The starting design was a 64-residue helical minibinder against a TY-Chap domain-containing protein from Nocardia. Every structure and effect described here was predicted, and none was measured.

Target sequence: MDTLGTLVERTLERTLVGYDRRAVIASVDTPSQYVQWRTFGRSEIPDGLSVEVSDPGRLSRTRWWRRRAEDGALPALPLTEDQVATLAHLGFRRGRPGYRCDVAVATTDHDQVADLLVIVLQDVLDVTHPVQVTVEVF

Starting design: MDDYLEKLEEYLEDFSPRVRDKAIKLYEKLYRKSQENGGLSEEQIFYVVLHEADYYEDELEELE

Predicted structure:
Amino acid sequence: MDTLGTLVERTLERTLVGYDRRAVIASVDTPSQYVQWRTFGRSEIPDGLSVEVSDPGRLSRTRWWRRRAEDGALPALPLTEDQVATLAHLGFRRGRPGYRCDVAVATTDHDQVADLLVIVLQDVLDVTHPVQVTVEVF
Amino acid sequence: MDDYLEKLEEYLEDFSPRVRDKAIKLYEKLYRKSQENGGLSEEQIFYVVLHEADYYEDELEELE
């Protein structure tokens, strides 16, 4: 039986050892909500991960999106203040777009990185079980 | 109710042509992977790609 932790650990491992350097874990029920990460560094073993959490409220560049938000017809809700506060407590900063946290892989236990990802999924995105998400590595 | 690729193209009208091309290519890549292996839905792909288009455009502004 797969747990959320097992799903995250497997996905993280695929990005650390393969050619695909990027992963998305996206909510099935709320398709605009996802956590993603990408590896960075010049070696075959990456120096770190850039972890990003989506925030549909940061998609304000297009006039079409802004008009739908103003009319109350926005198909995806922005992150709430409580979600943003939780991200801040976890070390995420407001990025462009969304929220970002960089993690040094060479000096950080992979289990600690997996734990962070699980906490984000559980405490920010209300994901507690693998059936709630779709995963892609690319 | 419309094709998510069509929606994406409408949203990308305000983006530079270079970013638009990169975003559409990413959509096609993720869509192909979804069809081959059962991955992200078109709606999930739409949000991921649109978010990345915003990121790509921001990166270009920093270089200029």
């Amino acid at each position: 039986m797969d747990t959320l932790g097992t799903l995250v650990e497997r996905t993280l491992e695929r990005t650390l050892v393969g050619y695909d350097r990027r992963a998305v874990i996206a909510s099935v029920d709320t398709p605009s909500q996802y956590v993603q990460w990408r590896t960075f560094g010049r070696s075959e073993i990456p120096d770190g991960l850039s972890v990003e959490v989506s925030d549909p409220g940061r998609l304000s560049r297009t006039r079409w999106w802004r008009r739908r938000a103003e009319d109350g017809a926005l198909p995806a809700l922005p992150l709430t203040e409580d979600q943003v506060a939780t991200l801040a407590h976890l070390g995420f900063r407001r990025g462009r777009p969304g929220y970002r946290c960089d993690v040094a892989v060479a000096t950080t236990d992979h289990d600690q990185v997996a734990d962070l990802l699980v906490i984000v999924l559980q405490d920010v995105l209300d994901v507690t079980h693998p059936v709630q998400v779709t995963v892609e590595v690319f | 109710m419309d094709d998510y690729l069509e929606k994406l193209e409408e949203y990308l009208e305000d983006f530079s042509p270079r970013v638009r091309d990169k975003a559409i290519k990413l959509y096609e890549k993720l869509y192909r992977k979804s069809q081959e292996n059962g991955g992200l839905s078109e709606e999930q792909i739409f949000y991921v790609v649109l978010h990345e288009a915003d990121y790509y455009e921001d990166e270009l502004e920093e270089l200029e």

Binder helix 3 supplied most of the interface, lying across the target's strands and adjoining loops, with acidic side chains facing target R22, R38, R61 and R96. Helix 1 leaned on target W64 and W65, helix 2 covered target F138, and the binder's loop residue L40 rested on target T134 and E136.

## L40Y/E52D

Per the model, L40Y/E52D probably impaired recognition of the target severely. No reliable pose emerged. Binder L40 had packed against a target strand, where tyrosine may be too bulky, and binder E52 had paired with target R22 and R38, which a shorter acid might reach less easily. Neither mutation was tested alone.

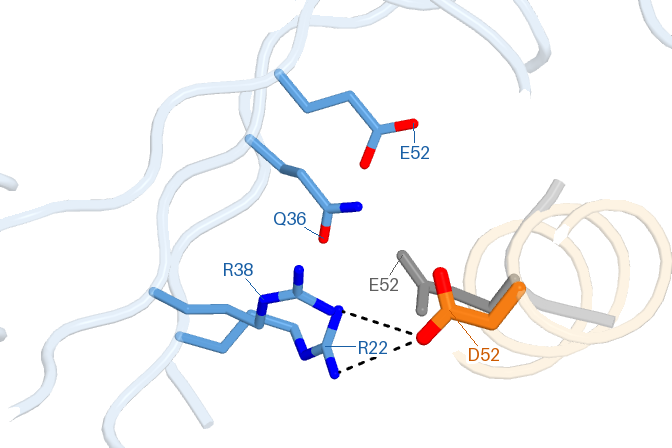
E52D near target R22, Q36, R38 and E52, with the old side chain gray, the new one orange and target residues blue. Each close-up shows one of several predicted models, with close polar atoms joined by dashes; the text follows the consensus of the predictions, so the two can differ.

## E10P/L30N/D58N

E10P/L30N/D58N badly hurt predicted binding, leaving no credible complex. Proline could have disrupted helix 1, asparagine made the contact with target F138 polar, and D58N removed the charge that paired with target R61 and R96. Any of these might have contributed.

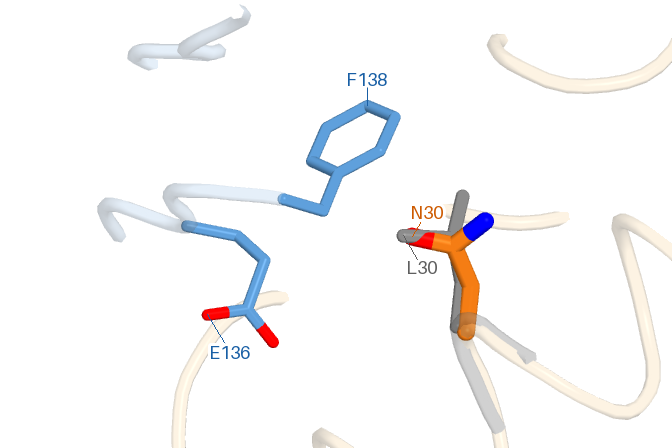
L30N beside target E136 and F138, overlaid on the earlier design's pose.

## D54V

For D54V, the computed result was a gain, and it became the incumbent. The aspartate had formed a salt bridge with target R61, whereas valine packed against target P97. A nonpolar side chain against the proline ring apparently outweighed that bridge and the hydrogen bonds lost from binder D14 and E52.

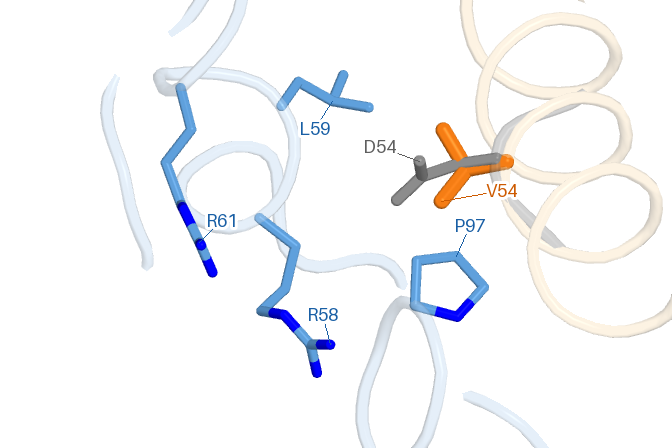
D54V with target R58, L59, R61 and P97.

## Y47F

In the model, Y47F probably weakened recognition, so it was dropped. Binder Y47 had hydrogen-bonded to the backbone of target P75. Phenylalanine packed against target P31, S32 and A76 but lacked the hydroxyl for that bond. This may have mattered in this background, though binder D14 also lost its salt bridge to target R63.

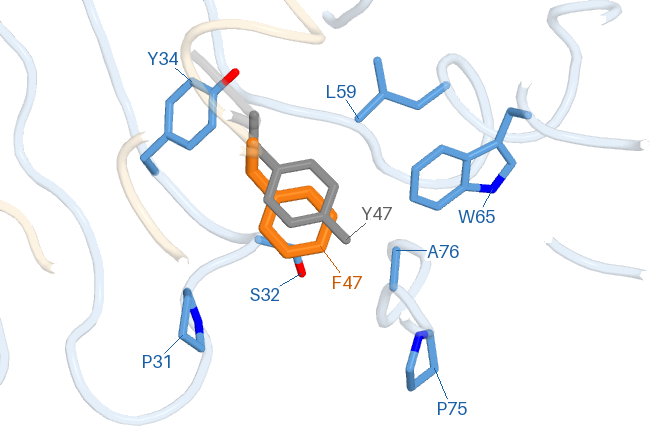
Y47F among target P31, S32, Y34, L59, W65, P75 and A76.

## Y47F/Y55K/L63A

Y47F/Y55K/L63A neither helped nor hurt predicted binding appreciably, and the incumbent stayed. Binder Y55 had only grazed the target, while lysine packed against target P97 and formed a salt bridge with target E52. That may have offset the missing hydroxyl at binder position 47. Binder position 63 made no lasting contact with either side chain.

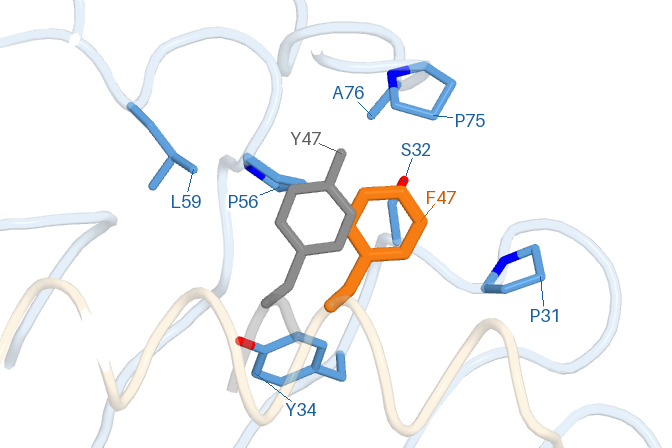
Y47F with target P31, S32, Y34, P56, L59, P75 and A76.

## L50A/E52D/D58A

L50A/E52D/D58A gave a computed gain over the incumbent, and all three mutations were carried forward. Binder A50 still touched target L59, and binder D52 kept the bridges to target R22 and R38. Binder A58 lost the bridge to target R96, which binder E61 picked up. Smaller side chains may have let helix 3 settle better, but none could be credited individually. The tolerance of E52D here made L40Y the likelier cause of the first variant's loss.

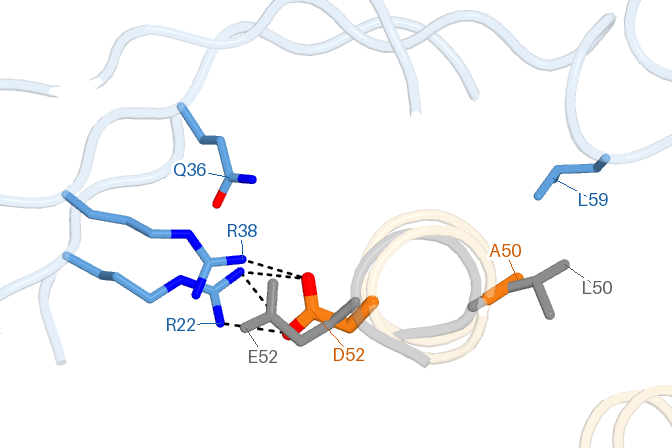
E52D and L50A with target R22, Q36, R38 and L59.

## L40I/F46L

According to the model, L40I/F46L probably damaged recognition heavily. The binder could not be placed with confidence. Binder L40 had lain on target T134 and E136, and binder F46 on target W64. Both replacements were hydrophobic, suggesting that shape or aromatic character mattered at one or both sites.

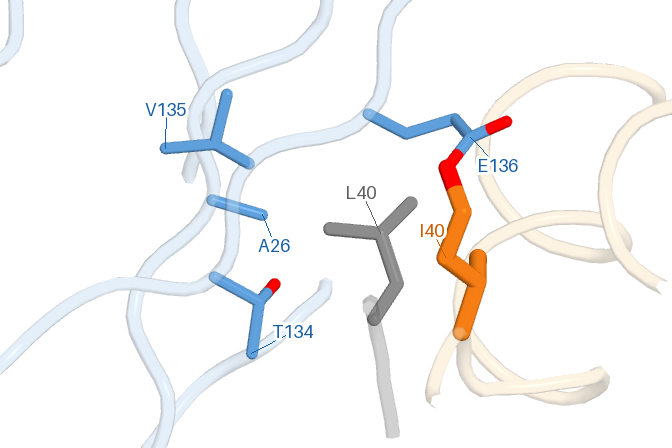
L40I beside target A26, T134, V135 and E136.

## E10N/L26H/L30S

Predicted binding suffered greatly with E10N/L26H/L30S, and no dependable pose remained. Both binder leucines had packed against target F138, whose ring is a poor match for a more polar surface. E10N also removed the charge that paired with target R68, so the cause was not isolated.

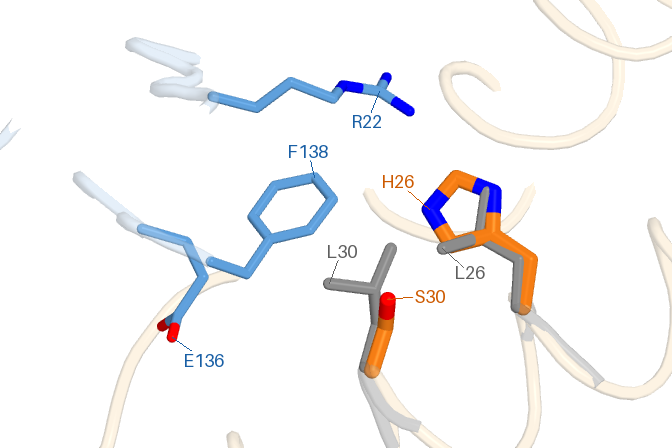
L30S and L26H near target R22, E136 and F138, overlaid on the earlier design's pose.

## A50S/A58I

For A50S/A58I, the prediction was a large loss relative to the incumbent, without a trustworthy complex. The binder alanines had touched target L59 and R96, respectively. Serine may have been too polar beside the leucine, or branched isoleucine awkward beside the arginine.

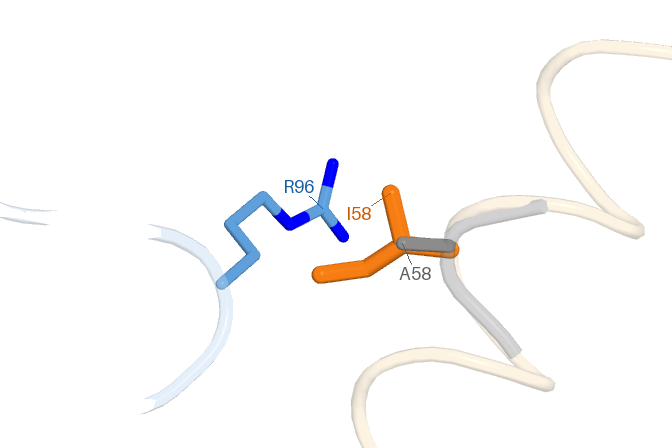
A58I next to target R96, overlaid on the earlier design's pose.

## Y11L/D14Q/F46L

By the model's account, Y11L/D14Q/F46L probably impaired recognition sharply. No convincing pose was found. The mutations removed both binder aromatics that had packed against target W64, along with the charge facing target R63. F46L had now appeared in two large losses, though never alone.

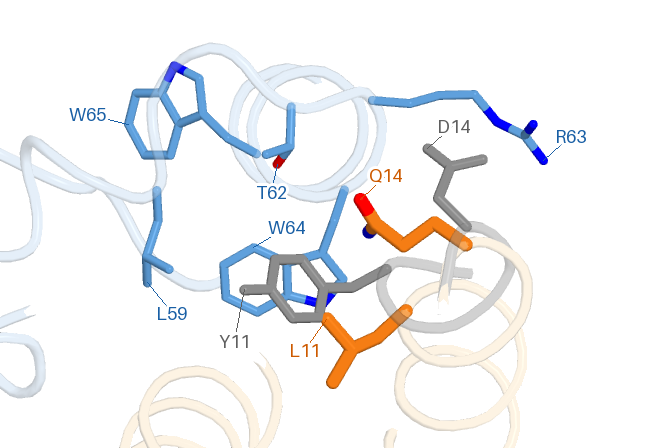
Y11L and D14Q with target L59, T62, R63, W64 and W65.

## F15Y/L26A

F15Y/L26A hurt predicted binding and was set aside. Binder F15 had touched target T62, and binder L26 had touched target F138, but neither replacement held a steady contact. Alanine was presumably too short to reach the ring, although the tyrosine may have shared the cost.

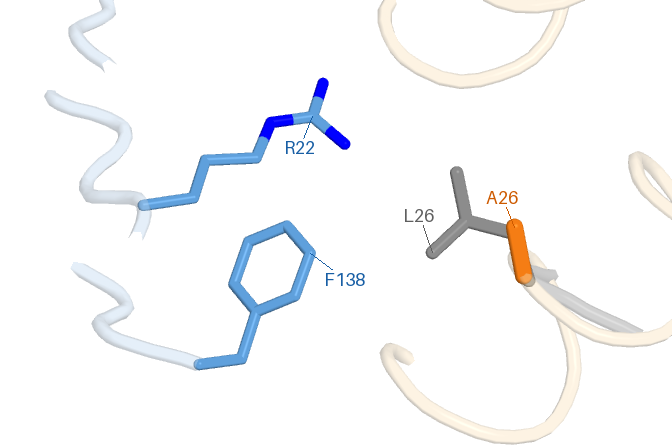
L26A near target R22 and F138.

## L30I/Y55K

L30I/Y55K improved on the incumbent in computed binding and replaced it. Isoleucine preserved the nonpolar contact with target F138, and binder S34 and N37 gained hydrogen bonds to target E136. Lysine packed against target P97, which tyrosine had only brushed, but this time sat near the like-charged target R38 without bridging to target E52. Better packing seemed a likelier explanation than charge, though the mutations were not separated.

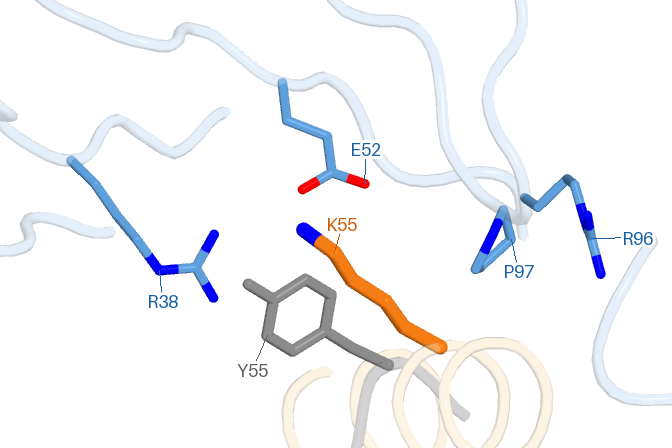
Y55K with target R38, E52, R96 and P97.

## D14G/V54D

Per the model, D14G/V54D probably reduced recognition, and it was not kept. Binder position 14 had no steady contact before or after, though glycine could have loosened its loop. Binder D54 lay against target L59 and P97 without regaining its salt bridge, and binder K55 lost hold of that proline. A charge on this nonpolar patch was plausibly costly, consistent with the D54V result.

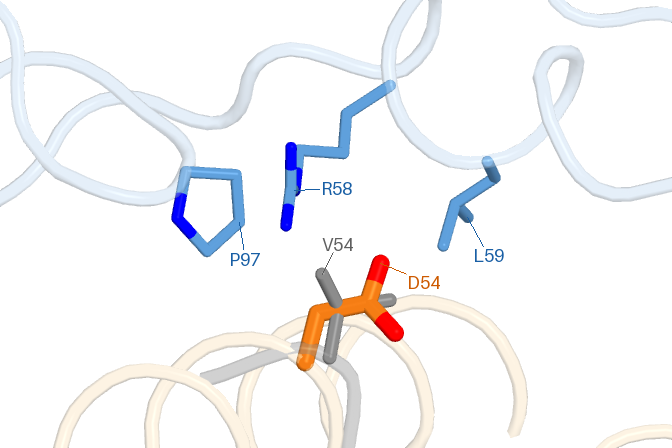
V54D with target R58, L59 and P97.

## L5E/N37D/Y47F

L5E/N37D/Y47F left predicted binding about the same, so the incumbent stood. Binder position 5 stayed out of contact, and N37D swapped a hydrogen bond to target E136 for a like-charge approach, at no evident net cost. Binder F47 kept the packing on target P31, S32 and L59. The incumbent's tyrosine no longer bonded to target P75, which may explain why its hydroxyl seemed dispensable.

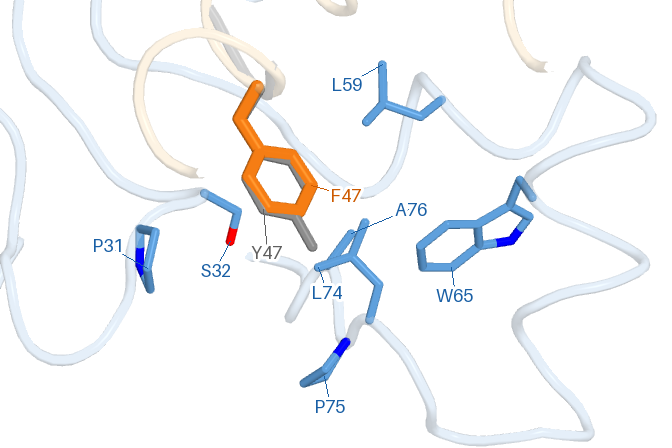
Y47F among target P31, S32, L59, W65, L74, P75 and A76.

## D14E/H51K

The computed result for D14E/H51K was a steep loss, with no reliable pose. Binder D14 had lacked a steady contact, whereas binder H51 had hydrogen-bonded to target Y34 and the backbone of target D55 while packing against target S54 and P97. H51K was therefore the likelier cause, since a flexible lysine would struggle to reproduce the ring's geometry.

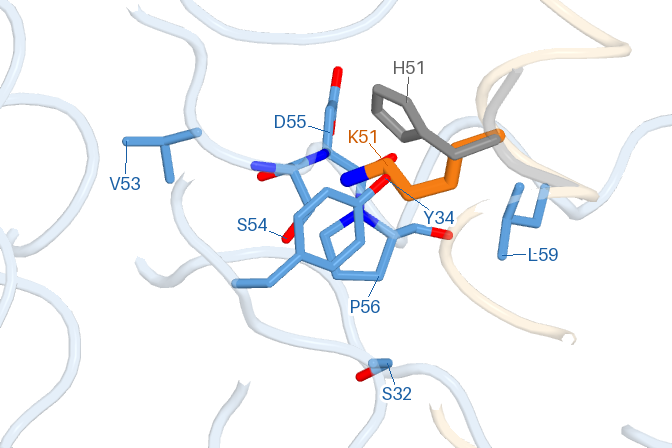
H51K with target S32, Y34, V53, S54, D55, P56 and L59, overlaid on the earlier design's pose.

## Y47R

In the model, Y47R probably impaired recognition drastically. The complex lost any well-defined arrangement. Binder Y47 had sat among target P31, S32, L59 and W65, a largely nonpolar site. Since phenylalanine had been far better tolerated, the site appeared to prefer a neutral aromatic ring to a long, charged chain.

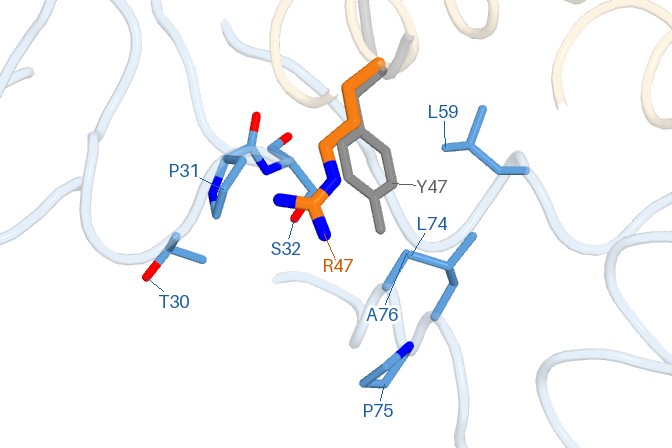
Y47R with target T30, P31, S32, L59, L74, P75 and A76, overlaid on the earlier design's pose.

## K33R

K33R made little difference to predicted binding and was not adopted. Binder K33 had packed against target E136 and F138. Arginine kept the latter contact and hydrogen-bonded to the backbone of target V137, but approached the like-charged target R14, so the effects may have cancelled.

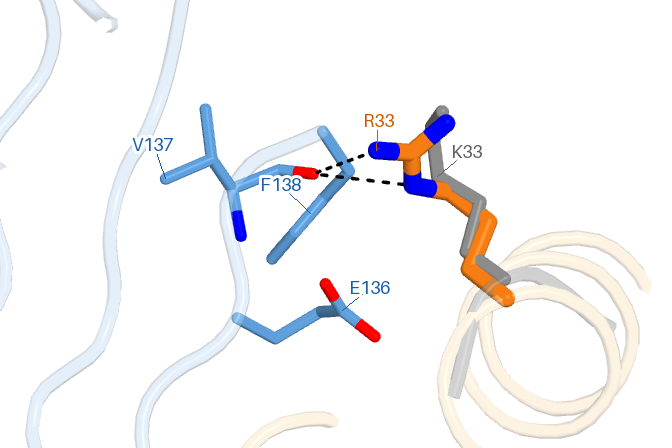
K33R with target E136, V137 and F138.

## The final design

The best design carried L30I/L50A/E52D/D54V/Y55K/D58A. Its interface was modelled with confidence, and its predicted binding was far better than that of the start.

Final sequence: MDDYLEKLEEYLEDFSPRVRDKAIKLYEKIYRKSQENGGLSEEQIFYVVAHDAVKYEAELEELE

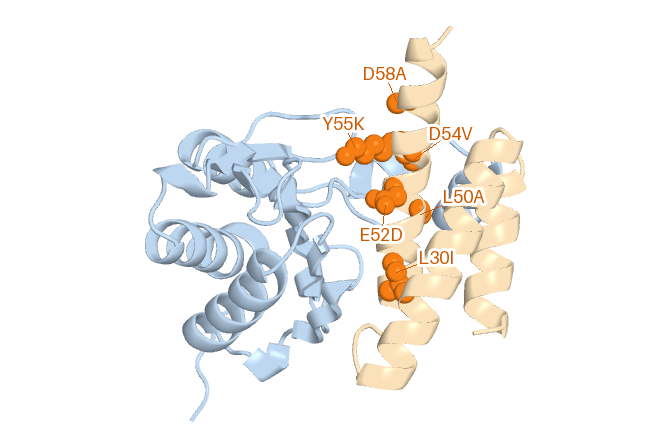
The whole final complex, with the target pale blue, the binder pale orange and side chains that differ from the start as orange spheres.

## What the target favors

The predictions favored an interface centered on binder helix 3. Single mutations gave the clearest evidence: an aromatic at position 47, preferably tyrosine, against target P31, L59 and W65, and valine rather than aspartate at 54, against target P97. Combined mutations supported histidine at 51 by target Y34, an acid at 52 facing target R22 and R38, alanines at 50 and 58, and lysine at 55. Binder Q44 and V48 also contacted the target but were never varied.

On the flanks, the predictions favored sizeable aliphatic residues at binder positions 26 and 30 over target F138, leucine at 40 against the target's last strand, and aromatics at 11 and 46 beside target W64 and W65. Position 33 accepted lysine or arginine. The changes to avoid were charge at 47 or 54 and, less certainly, polar residues over target F138 or L59, lysine at 51, and reshaping the side chains at 40 and 46.